# Side-chain requirements of a minibinder against Sigma-70 region 2

The helical site on Sigma-70 region 2 from Paenibacillus poses a mixed chemical problem. Aliphatic, aromatic and methionine side chains lie beside charged and polar groups, so a binder must exclude water from the former without leaving the latter buried and unpaired.

Target sequence: MNGTTALHDTVSLLRGVEHYCFQVAYYLLGNDLDAAEAGKHALLALARDRRFLNGGEDERKRLAKSAAIACAMKRAGAETATQKSG

Starting minibinder, 66 residues: NSLKKFTPKERAKAKKEFSKKLGEIAEKAKKSGSPNAELILDIIPDMLENFDKDPDAAIRAMERML

Folding the sequences together gives this model.
């Protein structure tokens, strides 16, 4: 059993926090589309974060929370908008 | 209006008001029995850190919570 790849391990870790990232983003953004986008970007950032990949379960959850918040806030700030509302 | 143009003192004051409003949101959620109250309290430190990086984005996100 020497065939487990780093990619497979990374995917398993990301699946462990995927719903949590979506929940955090949804609370901040209030709709499914924005939350899914922010959650996706959070997972991409976590996939490249050595602390996430090498950390324990508690550390991974804290990092997932931070990534989801940062991505959600960036989306709220960049977004826009707009379609006008006005 | 962009808080990025404010002096350091003005940004610190705005951050303090931002923190106060987040606390009020958390207290309202707690009093109403919202299941989100614990999540709100948990995310406040991260929202404050993101305020330092981009105050306008932080404020827009908080406004969506209201």
């Amino acid at each position: 059993m020497n065939g487990t790849t780093a990619l497979h391990d990374t995917v398993s870790l990301l699946r462990g926090v995927e719903h949590y990232c979506f929940q955090v983003a949804y609370y901040l953004l209030g709709n499914d589309l924005d939350a899914a986008e922010a959650g996706k970007h959070a997972l991409l950032a976590l996939a490249r974060d050595r602390r996430f990949l090498n950390g324990g379960e508690d550390e991974r959850k804290r990092l997932a929370k931070s990534a989801a918040i940062a991505c959600a806030m960036k989306r709220a700030g960049a977004e826009t908008a707009t379609q006008k509302s006005g | 209006n962009s808080l990025k143009k404010f002096t350091p003192k003005e940004r610190a004051k705005a951050k303090k008001e931002f923190s106060k409003k987040l606390g009020e949101i958390a207290e309202k959620a707690k009093k109403s029995g919202s299941p989100n109250a614990e999540l709100i309290l948990d995310i406040i430190p991260d929202m404050l850190e993101n305020f330092d990086k981009d105050p306008d984005a932080a404020i827009r996100a908080m406004e969506r919570m209201l």

All structures and effects on binding described here are computed predictions, not laboratory measurements. Each variant derives from the best design so far, the incumbent, and is compared with it.

1. A57G and A61V alter binder helix 3, where A57 grazes target M73 and G77 and A61 rests on M73. Predicted binding rises, and the variant becomes the incumbent. V61 reaches target L28 as well as M73, and binder A58 gains M73, although binder R60 loses target G77 and E79. Valine may fill space while glycine permits a closer approach, but their effects cannot be separated.

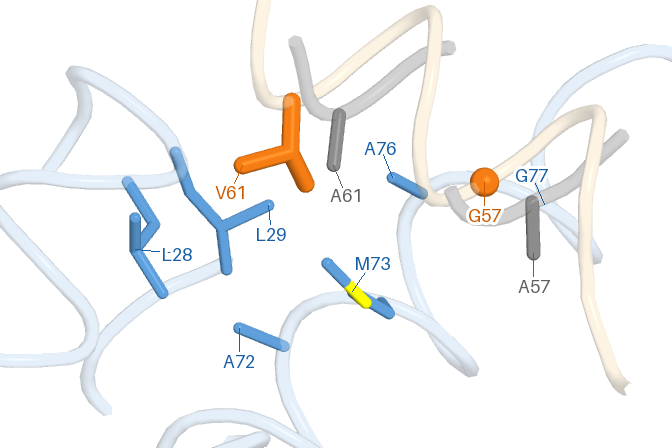
A57G and A61V near target L28, M73 and G77, with old side chains gray, new ones orange and target residues blue. The close-ups each come from a single predicted structure, whose polar contacts are dashed; the text counts only contacts that most of the models share.

2. G57W replaces a glycine that lightly brushes target M73, A76 and G77. The complex is expected to form far less readily, so glycine stays. No reliable pose emerges; the indole probably finds no room against the target helix.

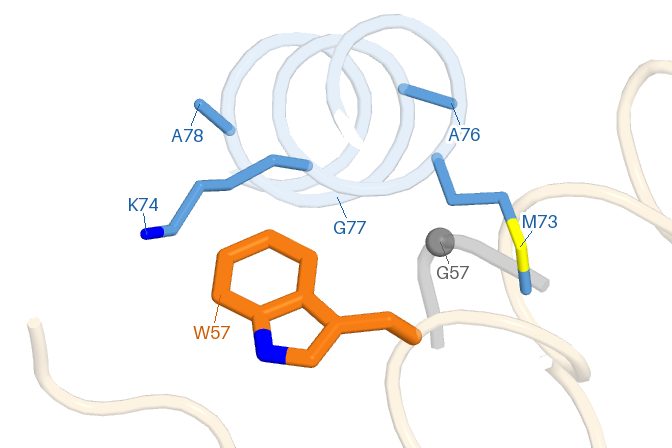
G57W beside target M73, A76 and G77.

3. D54S changes a binder loop residue in marginal contact with target K74. The mutant looks like an improvement in the predictions and is carried forward. S54 settles against target M73, and binder I43 gains target Y27. A small, neutral side chain plausibly suits the methionine better than a carboxylate does.

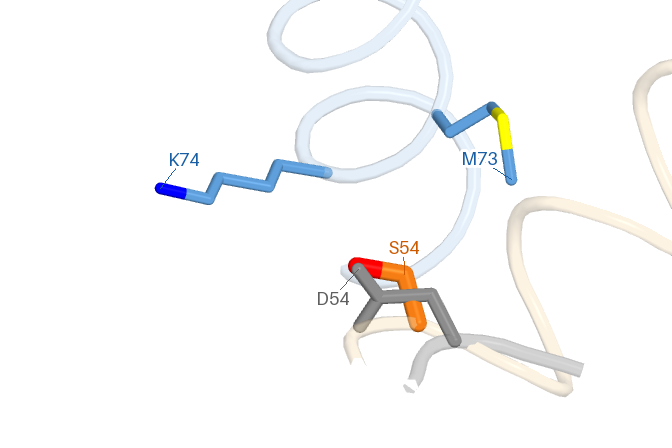
D54S beside target M73 and K74.

4. N50R and R60Y replace an asparagine lying against target A70 and M73 and an arginine against target T80. Modelled binding drops, and both are discarded. R50 keeps the same partners and Y60 meets target A76, but binder S54 and A58 lose M73. Either substitution could be disturbing this neighbouring packing.

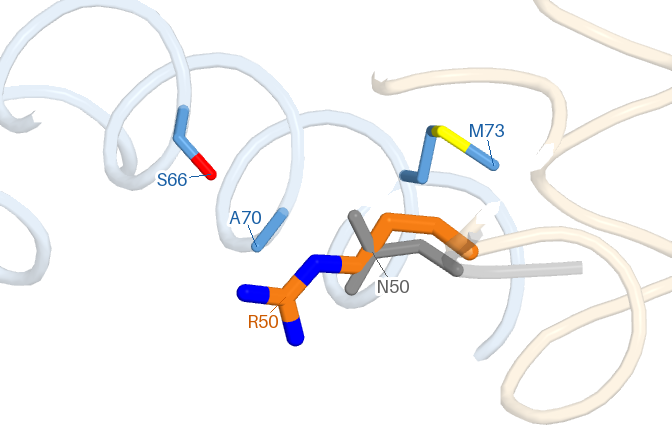
N50R near target S66, A70 and M73.

5. D42W removes a helix 2 aspartate that makes a salt bridge and a backbone hydrogen bond with target K65. The complex is predicted to form less readily, so D42 remains. Tryptophan keeps the backbone bond and lies against target Y20, V24 and K65, but this packing apparently fails to repay the lost charge pair.

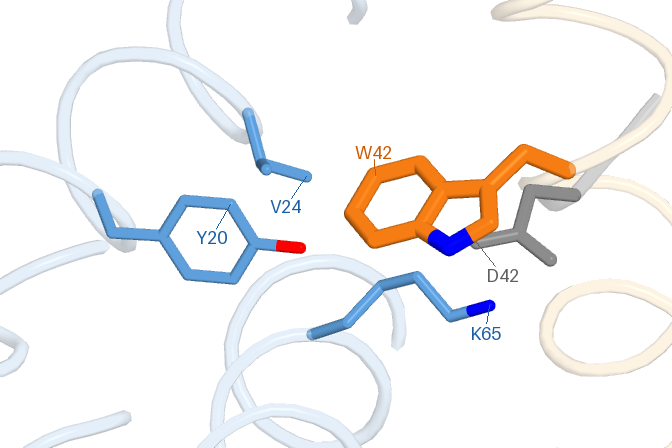
D42W with target Y20, V24 and K65.

6. S54M lengthens the loop residue resting on target M73. Computationally, this looks like a large step backward, and serine is retained. The model cannot place the binder with confidence, so crowding at the loop is only a possible explanation.

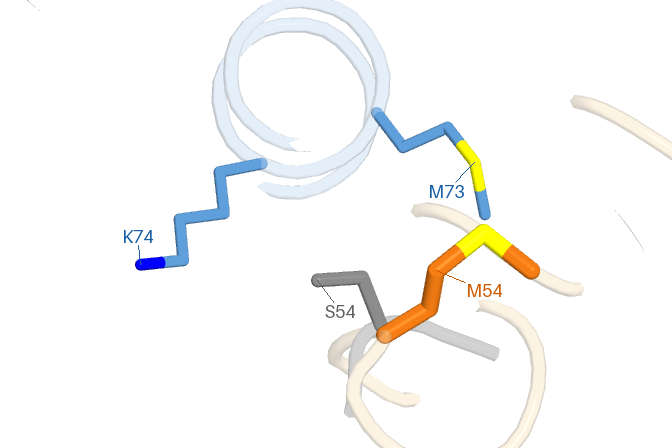
S54M, overlaid on the earlier design's pose, near target M73 and K74.

7. V61W enlarges the valine that contacts target L28 and M73. Predicted binding stays about level, and valine is kept. Tryptophan retains both partners and hydrogen-bonds to the L28 backbone. Binder helix 2 gains contacts with target V24 and I69 while losing others with Y27, S66 and M73, suggesting that the bulk is accommodated through offsetting adjustments.

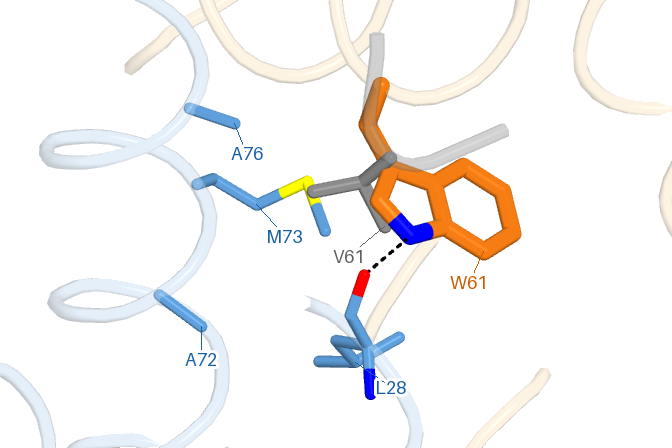
V61W with target L28, A72, M73 and A76.

8. D56S alters a helix 3 aspartate that only skims target G77. The complex is expected to form about as readily, and the incumbent stands. Serine has no persistent target contact, consistent with a peripheral position.

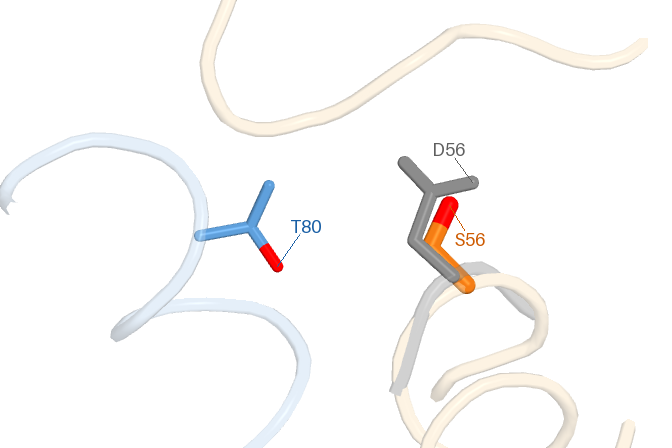
D56S shown with target T80.

9. D46N and M47A alter adjacent helix 2 residues: D46 pairs with target K65 and contacts S66 and I69, while M47 rests on target M73. The modelled mutant looks like a major setback and is dropped. No dependable pose is obtained. Losing the charge, the hydrophobic bulk or both could account for the result.

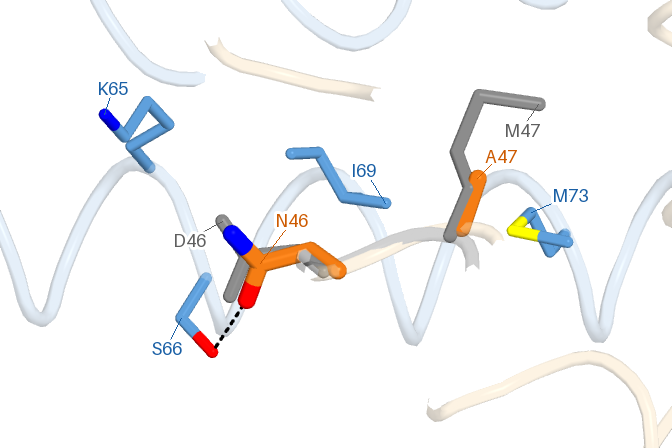
D46N and M47A near target K65, S66, I69 and M73.

10. R64Y replaces a helix 3 arginine that lies along target L29 and hydrogen-bonds to its backbone. Computed binding falls, so arginine stays. Tyrosine contacts target L29 and G30 without that bond, whose loss is the likely cost.

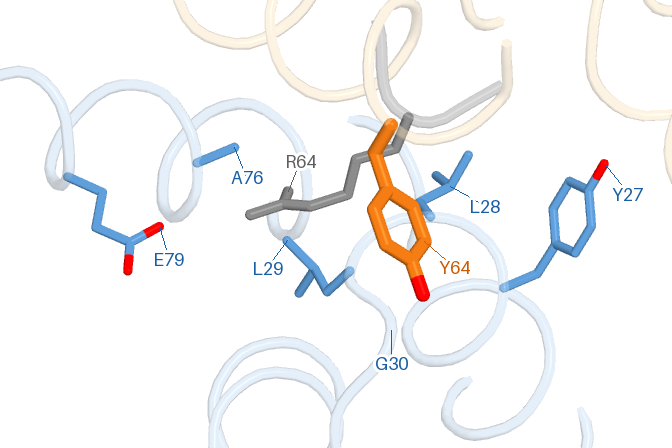
R64Y near target L28, L29 and G30.

11. N50Y places a ring where asparagine meets target A70 and M73. The complex is predicted to form much less readily, and the variant is rejected. Tyrosine adds target K74, but binder S54 loses M73. As in the variant containing R50, a large residue here may displace the adjoining loop.

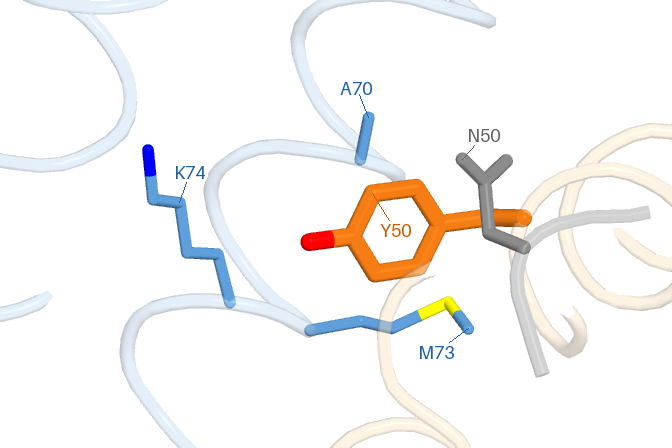
N50Y with target A70, M73 and K74.

12. F51D and R64E introduce acids in place of a phenylalanine grazing target M73 and the arginine bonded to the target L29 backbone. The prediction looks like a severe reversal, and neither is kept. The pose is uncertain. Glutamate cannot donate arginine's hydrogen bond, and losing phenylalanine might loosen the binder's fold, but neither effect is isolated.

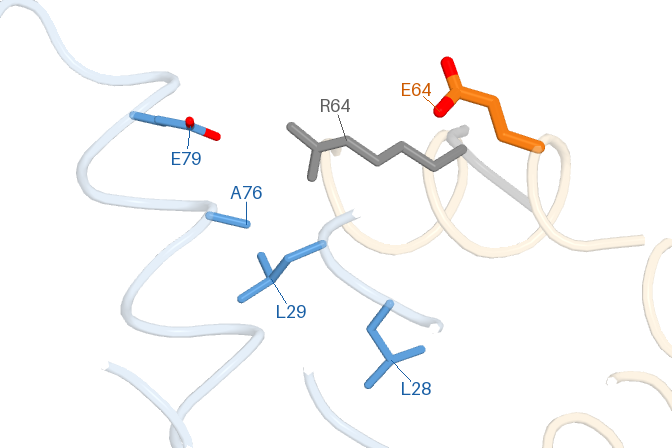
R64E, overlaid on the earlier design's pose, near target L28, L29, A76 and E79.

13. G57M puts a flexible side chain on the glycine bordering target M73, A76 and G77. Predicted binding drops sharply, leaving the incumbent unchanged. As with tryptophan, no trustworthy pose results, which supports the inference that space here is tight.

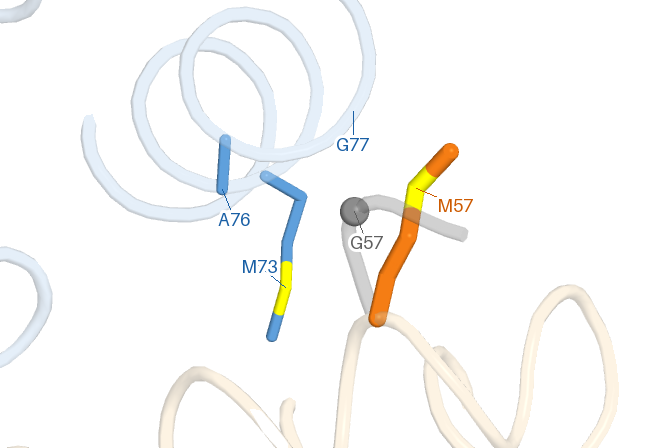
G57M beside target M73, A76 and G77.

14. F6A truncates a loop residue near the binder's N-terminus that has no stable target contact. The complex is expected to form more readily, and this variant becomes the incumbent. Alanine makes no stable contact either, so the interface does not explain the gain.

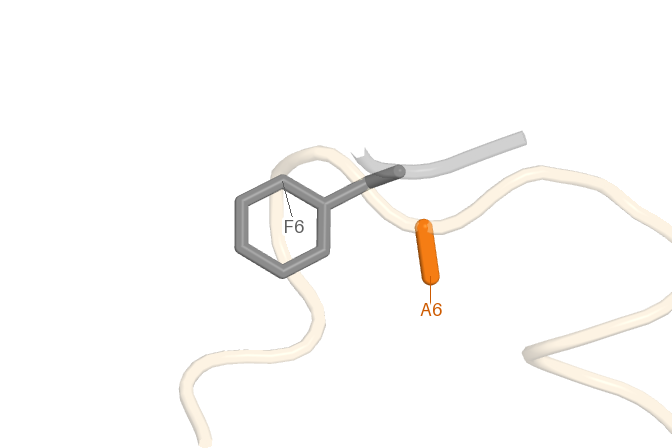
F6A, with no target residue close enough to draw.

15. A58M extends a helix 3 alanine seated against target M73. In the model this looks like a substantial step backward, so alanine stays. M58 still meets M73, but binder D46 loses target S66, and binder N50 loses target A70 and M73. The longer side chain may prop helix 2 away from the target.

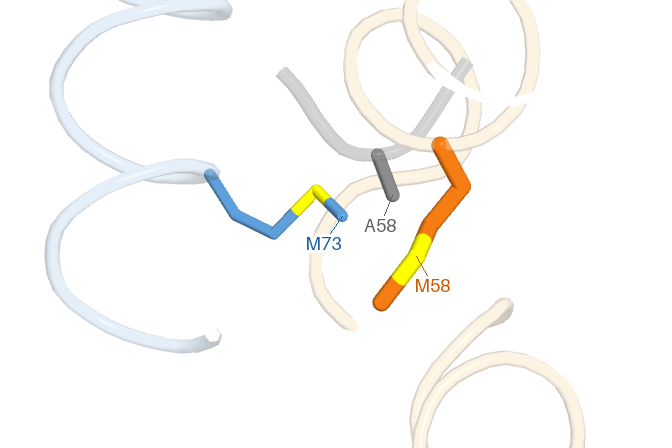
A58M beside target M73.

16. F18Y, I43L, N50L and K53E are introduced together. Binder I43 contacts target Y27, K65 and I69, and N50 contacts target A70 and M73; binder F18 and K53 have no lasting target partners. Predicted binding rises, and all four are adopted. L43 exchanges target Y27 for V24, L50 covers target I69 and A70, and Y18 and E53 graze target M73 and A70, respectively. Binder M47 gains target L28, while D46 loses a hydrogen bond to target S66. Better hydrophobic fit along helix 2 is plausible, although no single substitution can be credited.

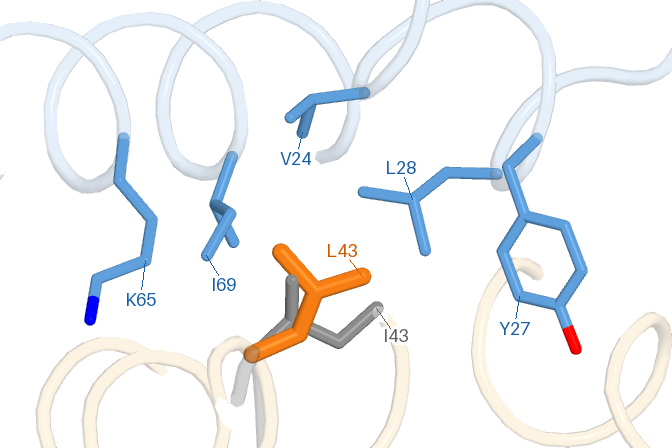
I43L among target V24, Y27, L28, K65 and I69.

17. L43I, L50S, S54D and E63K are combined. Beforehand, L43 meets target V24, K65 and I69, L50 meets target I69 and A70, and S54 meets target M73; binder E63 has no regular target contact. The complex is predicted to form far less readily, and the incumbent is retained. I43 trades target V24 for L28, S50 shifts to M73, D54 merely brushes M73 and K74, and K63 stays unengaged. New hydrogen bonds from binder D46 and R60 to target S66 and T80 apparently do not offset the altered packing. Variant 3 suggests that S54D contributes, but its share is unknown.

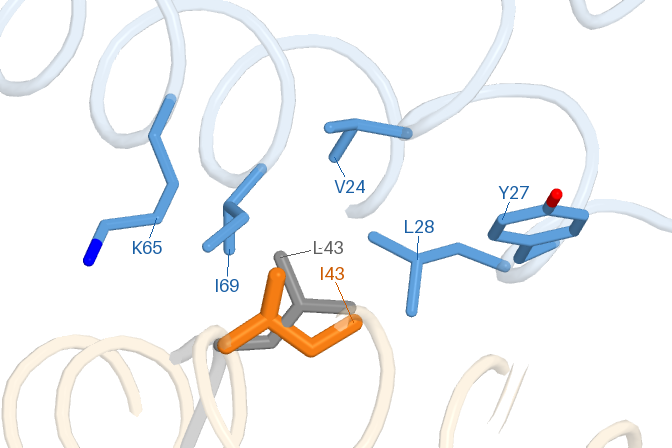
L43I among target V24, Y27, L28, K65 and I69.

The best design overall is variant 16, carrying F6A, F18Y, I43L, N50L, K53E, D54S, A57G and A61V. Its predicted binding is far better than that of the starting design, and its interface is modelled with confidence.

Final sequence: NSLKKATPKERAKAKKEYSKKLGEIAEKAKKSGSPNAELILDLIPDMLELFDESPDGAIRVMERML

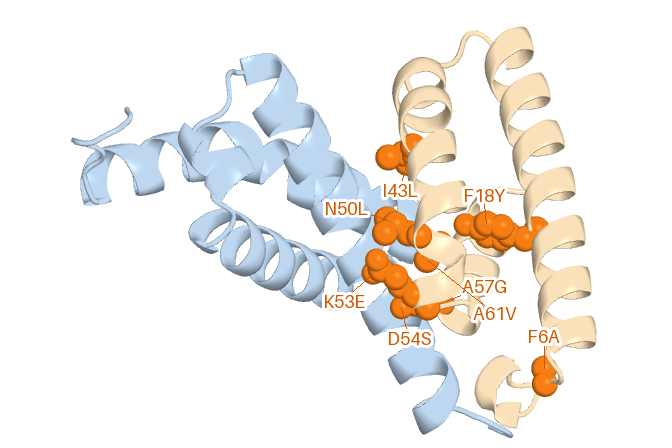
The final complex, with the target pale blue, the binder pale orange and side chains that differ from the start as orange spheres.

The predictions favor a hydrophobic face spanning binder helices 2 and 3. Binder L39, I40 and M65 cover target Y27; binder L43, M47 and L50 line target I69; and binder M47 and V61 each bridge target L28 and M73. Leucine appears suitable at 43 and 50, although the evidence comes from combined substitutions, and position 61 accepts valine or tryptophan. Near target M73, the preference is for small binder residues: serine at 54, glycine at 57 and alanine at 58.

Around this face, the predictions favor aspartates at binder positions 42 and 46, beside target K65, and arginine at 64 to donate hydrogen bonds to the target backbone at L28 and L29. They argue against exchanging these polar residues for extra aromatic packing, as tried at 42 and 64, against tyrosine and possibly arginine at 50, and against bulky side chains at 54, 57 or 58.